A minibinder against bacterial glutaredoxin 3

The starting design was a helical minibinder of 91 residues that laid its first, third and fourth helices against the target, bacterial glutaredoxin 3. All structures and outcomes here are model predictions, and experiments might show something different.

The target sequence was: MAGVVMYSSYLCVFCWIAKAMLKKKGVQYELKGVPMIMGWKPPVKNYKEMVERTGGQTTVPQIFVDGEYLGDEETMAALEKRGQLDAALKIASA

The starting binder was: DEEFFDYLFREAAGYDGDEEFQEAAKEVLEENRGLSPEERVRRIFRLLRDFAFEVVERRFGDDSEDILREVLEQLEEVKDEVLEEVERRAQ

Co-folded model of the target and the binder:
Amino acid sequence: MAGVVMYSSYLCVFCWIAKAMLKKKGVQYELKGVPMIMGWKPPVKNYKEMVERTGGQTTVPQIFVDGEYLGDEETMAALEKRGQLDAALKIASA
Amino acid sequence: DEEFFDYLFREAAGYDGDEEFQEAAKEVLEENRGLSPEERVRRIFRLLRDFAFEVVERRFGDDSEDILREVLEQLEEVKDEVLEEVERRAQ
């Protein structure tokens, strides 16, 4: 199975949508929690990692498949509309 | 305590990237300062639910029902966890 990793925060409507899409596809995924309140500076290893791996994206969710950057929730929704999300998530077609 | 509680509500208000939603969420929190922490949490989650409904309908149209059901289930789970943590900090 493909290794799907999603950077996510706790109070995140777009993250909940992304999780729902992955669940509907039966895809297992790993969550990396990211605190998103900019005026608070908790230890943000995952946030810095996300920004670096995406080349500058500062928002959640951000999704990776087998270590390759897929995009955010809007990317997944657009791929689904084109019938391409299964391939992007490396879901085997029967 | 209050700092943790303020952090949670500010995360909700600051996270969605929609400036009008952020202001509405802050206004709800300010208007409801006389209410219990539990009721304030329930009101912010009602706002989040309305926003989720709008986004899911816009993005998925007629195919939205399954996605919406799952999103609302996740919202309820997170709400319950936040309410438990707020209750623990109030003691």

Helix 1 lay near the target's Cys12, Met36, Ile37 and Trp40. Helix 3 covered a hydrophobic patch formed by target Leu11, Val13, Phe14 and Ile17, while helix 4 ran from target Lys23 past Trp16 to Tyr10. Each mutant of the binder was made from the best design so far, the incumbent, and compared with it.

The first mutation was Val78Asp in helix 4, where the valine rested on target Tyr10 and Trp16. It ranked about the same as the start and was set aside. The aspartate kept both contacts and hydrogen-bonded to Trp16, but binder Gln74 lost its bond to that residue's backbone, so the changes may have cancelled.

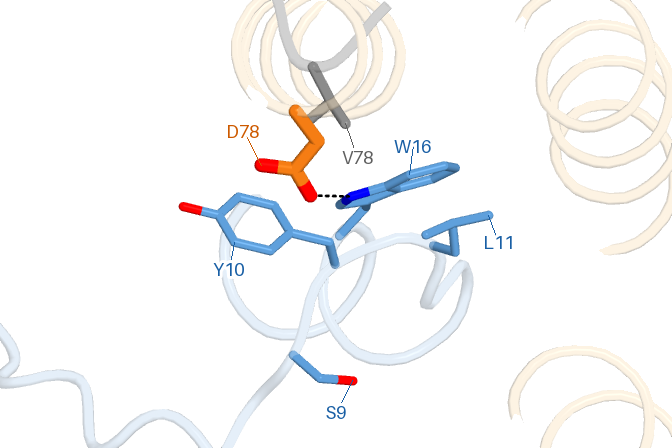
Val78Asp beside target Tyr10 and Trp16, with the old side chain gray, the new one orange and target residues blue. Throughout, dashed lines are the polar contacts of just the one model drawn; some don't hold up in repeat predictions, and the text doesn't count them.

Next came Tyr15Trp with Glu81His. In helix 1, Tyr15 had touched target Cys12 and Met36; in helix 4, Glu81 had hydrogen-bonded to target Tyr10. The calculation had no real preference, so the incumbent stayed. The tryptophan lay against target Val34, Pro35, Tyr47 and Val60, apparently trading one patch for another, and the histidine preserved the hydrogen bond.

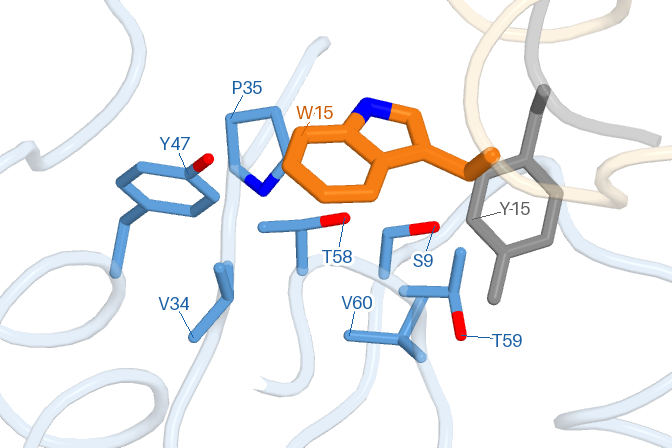
Tyr15Trp with target Val34, Pro35, Tyr47 and Val60.

Phe60Ile replaced a helix 3 ring that sat on target Ile17 and Met21. The ranking hardly moved, and phenylalanine was retained. Isoleucine reached only Met21, suggesting that Ile17 was adequately covered by other binder residues.

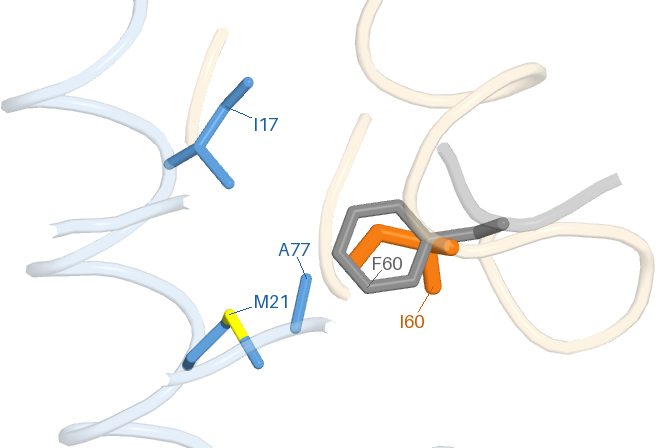
Phe60Ile near target Ile17 and Met21.

Another mutant combined Ala12Asp, Tyr15Leu and Leu75Ala. Ala12 in helix 1 had grazed target Leu11, Tyr15 had met target Cys12 and Met36, and Leu75 in helix 4 had leaned on target Trp16. It came out roughly level and was dropped. The aspartate only brushed target Pro35 and the leucine found no stable partner, but the alanine still reached Trp16. A new contact between binder Phe9 and target Leu11 may have offset the lost tyrosine.

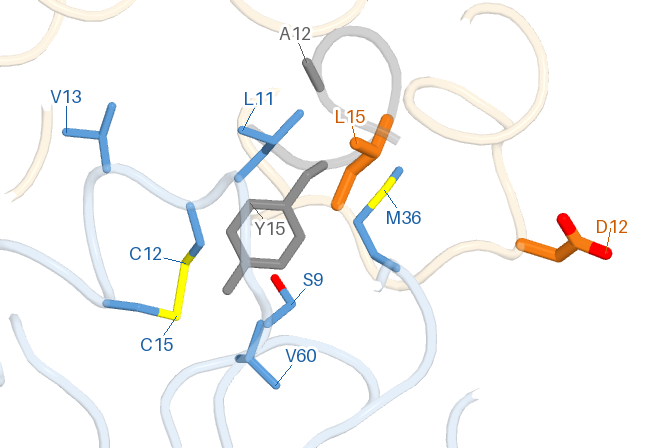
Tyr15Leu and Ala12Asp around target Leu11, Cys12 and Met36.

Leu75Ala, beside target Trp16, was then paired with Tyr7Asp, which removed a helix 1 ring from target Ile37 and Trp40. Predicted binding was similar, and neither mutation was kept. The aspartate skimmed target Ile37 and Met38, while binder Val82 and Glu85 took up contact with Trp40, perhaps compensating.

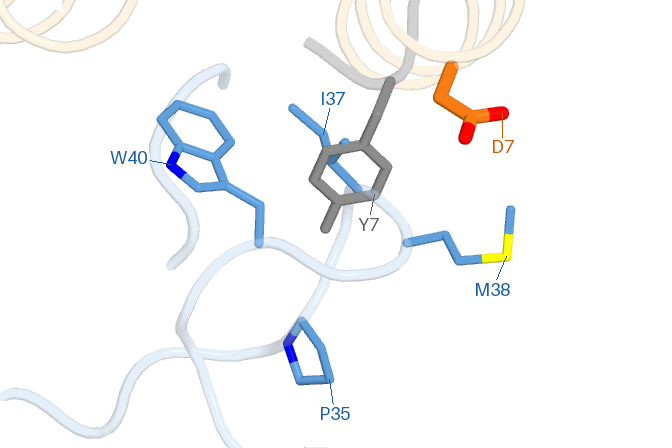
Tyr7Asp with target Ile37, Met38 and Trp40.

Glu11Phe, Val78Leu and Glu81Phe came together. Glu11 in helix 1 had lightly touched target Ser9, Tyr10 and Val34 through Ile37; Val78 had rested on target Tyr10 and Trp16, and Glu81 had bonded to Tyr10. This mutant ranked worse. Phe11 settled on target Leu11, Met36 and Ile37, and Leu78 on target Tyr10 and Leu11, but Phe81 made no lasting contact. Losing the hydrogen bond and a contact with Trp16 may have outweighed the added packing.

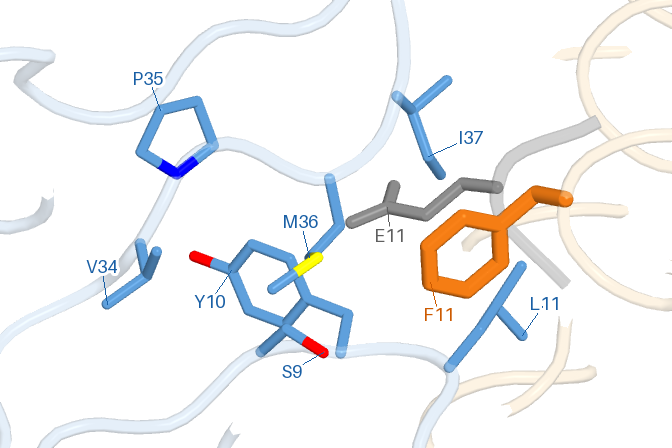
Glu11Phe among target Leu11, Met36 and Ile37.

Arg59Glu reversed a charge in helix 3, where the arginine had lain against target Phe14 and Glu74 and formed a salt bridge with target Glu73. The calculation favored it, and it became the incumbent. The glutamate touched target Ala77 and sat close to both acidic residues. Like charges should repel, so these contacts do not explain the gain.

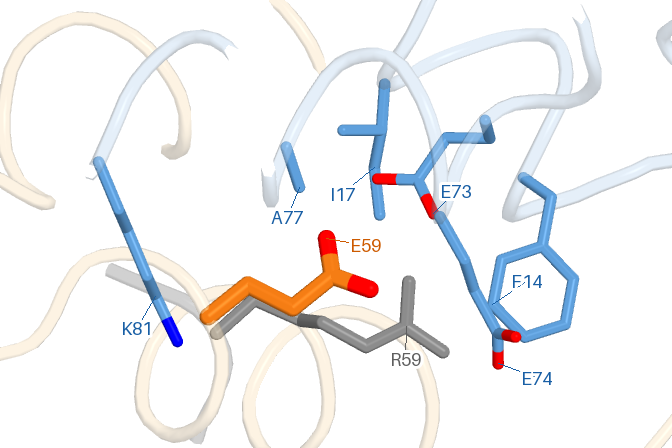
Arg59Glu facing target Phe14, Glu73, Glu74 and Ala77.

On that background, Glu11Ala shortened a side chain that now just grazed target Leu11 and Pro35. The result was a near tie, and the incumbent stood. The alanine and binder Leu48 both met target Leu11, evidently to little effect.

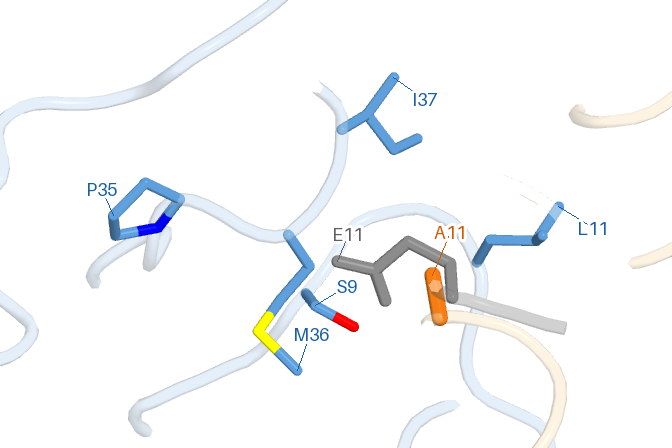
Glu11Ala near target Leu11 and Pro35.

Glu11Tyr put a large ring in the same lightly engaged spot. It too ranked about the same and was left behind. The tyrosine contacted target Leu11 and Met36, so this position seemed to tolerate small and large side chains without rewarding either.

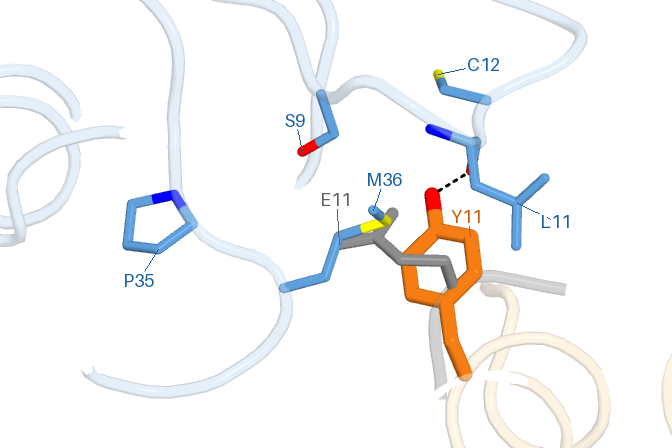
Glu11Tyr beside target Leu11 and Met36.

Tyr7Phe was tried with Val56Ala. Tyr7 by now only brushed target Pro35 and Met36, while Val56 in helix 3 sat on target Ile17. The pair made no appreciable difference and was not adopted. The phenylalanine lay on target Met36 and Ile37, possibly balancing the alanine's failure to reach Ile17.

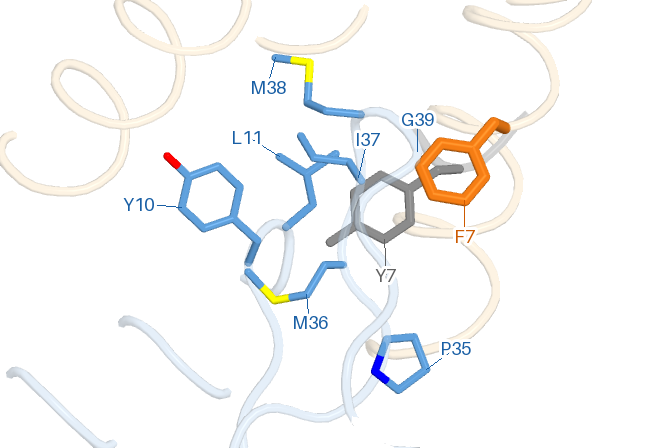
Tyr7Phe with target Pro35, Met36 and Ile37.

Then came Leu8Gln, Ala12Glu and Leu75Ala. Leu8 in helix 1 had touched target Leu11, Ala12 had no steady partner, and Leu75 lay on target Trp16. This was a better predicted binder, and all three mutations were carried forward. Gln8 hydrogen-bonded to the backbone of target Met36 and touched Ile37, while Ala75 stayed on Trp16. Glu12 nestled against target Ser9, Tyr10, Leu11 and Pro35, hydrogen-bonding to the serine and to the backbone of Tyr10 and Leu11. A carboxylate suits such a cluster of donors, which the shorter aspartate had perhaps been unable to reach, although no mutant isolated its contribution.

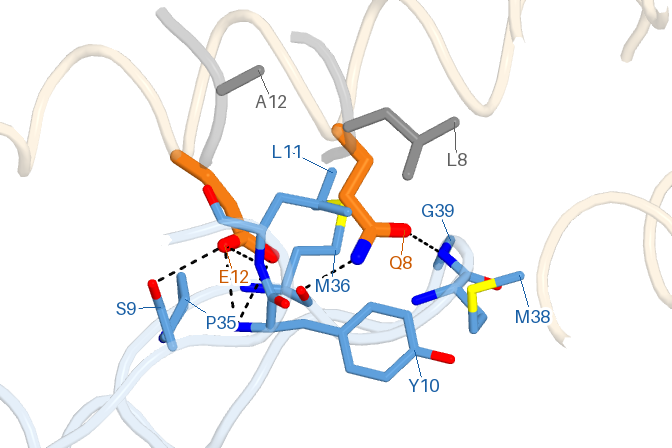
Ala12Glu and Leu8Gln near target Ser9, Tyr10, Leu11 and Met36, with the old binder laid onto the new pose.

Phe4Asn, Glu12Arg and Val71Thr followed. Phe4 in helix 1 had skimmed target Met38, Glu12 had held the target's Ser9 loop, and Val71 in helix 4 had covered target Trp16 and Ile17. The mutant ranked far worse. The arginine left the loop for target Trp40, and binder Tyr15 lost its contact with target Tyr47 and its backbone bond to target Val60. The asparagine had no stable contact, and the threonine kept valine's partners. Losing the carboxylate was a likely cause, though a polar threonine on a hydrophobic patch could also have hurt.

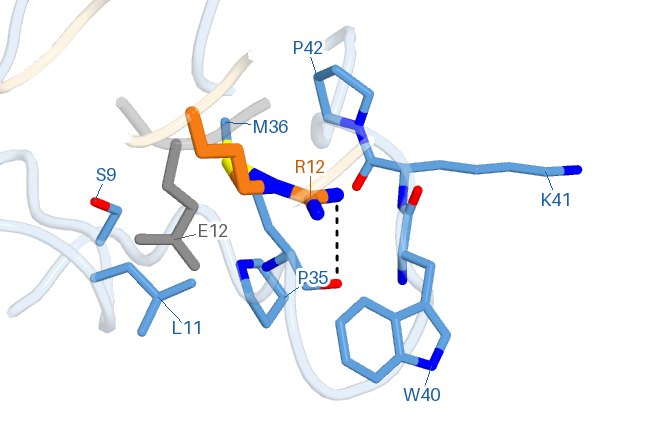
Glu12Arg with target Ser9, Leu11 and Trp40.

Another combination was Leu48Gln, Glu59Met and Glu81Met. Leu48 in helix 3 had rested on target Val13 and Trp16, Glu59 had touched target Ala77, and Glu81 had bonded to target Tyr10. It was disfavored by the calculation. Gln48 bonded to the backbone of target Leu11 but left Val13; Met59 met target Ile17, Glu73 and Glu74; Met81 lay on target Tyr10 and Trp40 without a hydrogen bond. The backbone bond to target Val60 also disappeared, so several losses may have shared the blame.

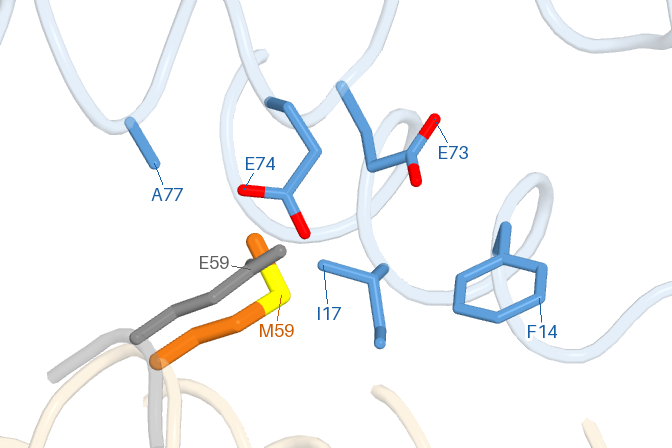
Glu59Met near target Ile17, Glu73 and Glu74.

Ala13Val and Tyr15Leu both altered helix 1. Ala13 had no regular contact, whereas Tyr15 now touched target Val34, Pro35 and Tyr47 and bonded, backbone to backbone, with target Val60. The pair ranked better and gave the new incumbent. The leucine kept only Tyr47 and the backbone bond, and the valine found no steady partner. The contacts leave this gain unexplained, and neither mutation can be credited alone.

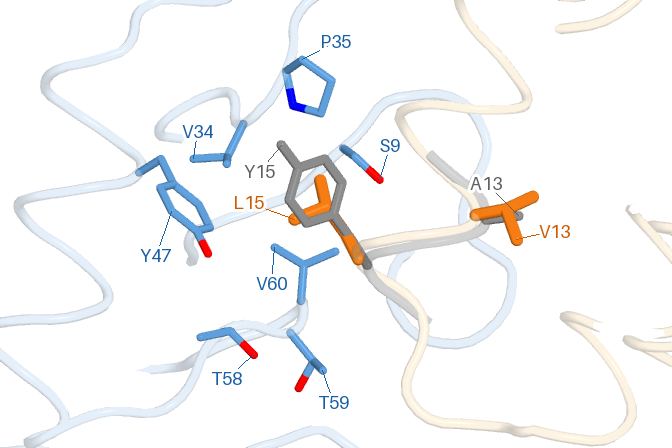
Tyr15Leu and Ala13Val with target Val34, Pro35, Tyr47 and Val60.

Glu23Arg, at a helix 2 position without steady target contact, was paired with Glu59Met, where the glutamate touched target Ala77. A poorer predicted binder resulted. Methionine again lay on target Ile17 and Glu73. Its presence in two disfavored mutants suggested that glutamate suited this position better, though methionine was never tested alone.

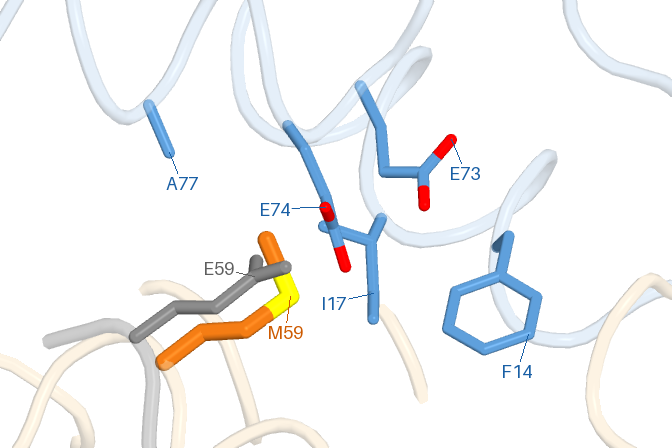
Glu59Met among target Ile17, Glu73 and Ala77.

Glu27Arg was combined with Leu48Gln and Val78Asp. Glu27 in helix 2 had no lasting contact, Leu48 covered target Val13 and Trp16, and Val78 also touched Trp16. This mutant ranked worse. Gln48 and Asp78 both bonded to the backbone of target Leu11, and Asp78 to Trp16 as well, while Arg27 stayed unengaged. The binder shifted, however, and its Glu12 lost packing against target Ser9 and the bond to the Tyr10 backbone. The new polar groups may have competed with Glu12 for that loop.

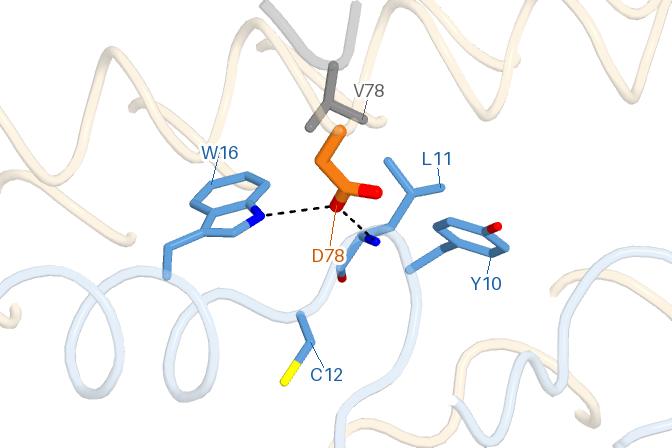
Val78Asp beside target Tyr10, Leu11 and Trp16.

The best design overall therefore carried Leu8Gln, Ala12Glu, Ala13Val, Tyr15Leu, Arg59Glu and Leu75Ala. It ranked far better than the start, and its interface was predicted with confidence.

Its sequence was: DEEFFDYQFREEVGLDGDEEFQEAAKEVLEENRGLSPEERVRRIFRLLRDFAFEVVEREFGDDSEDILREVLEQAEEVKDEVLEEVERRAQ

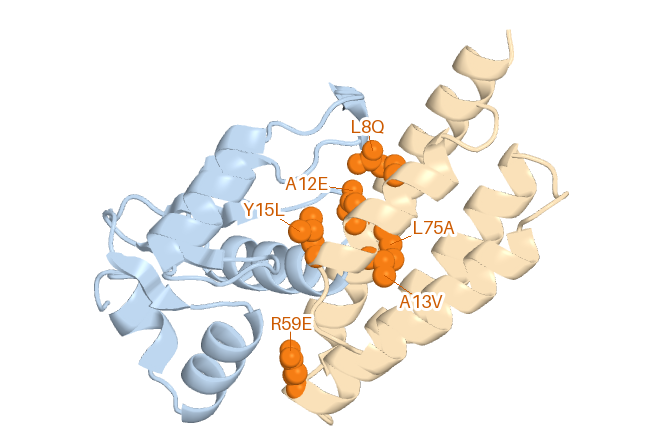
The final complex, with the target pale blue, the binder pale orange and side chains that differ from the start as orange spheres.

For this target, the predictions favored a hydrophobic face with a few well-placed polar groups. Binder Phe5, Phe9 and Phe45 covered target Leu11. Binder Leu48, Phe51, Val55, Phe60, Ile67, Val71 and Val78 spread across target Val13, Phe14, Trp16, Ile17 and Met21, with alanine sufficient at position 75. Alongside them, binder Glu70 paired with target Lys23, and binder Gln74 bonded to the backbone of target Trp16.

The favored designs also had glutamate at 12 to accept hydrogen bonds from the target's Ser9 loop, a residue at 15 (finally leucine) against target Tyr47 with its backbone bonded to Val60, and glutamate at 59 despite its acidic neighbors. Larger rings at 11 or 15 brought no predicted gain. Judging only from combined mutations, the calculation argued against arginine at 12, glutamine at 48, methionine at 59 and hydrophobic replacements at 81.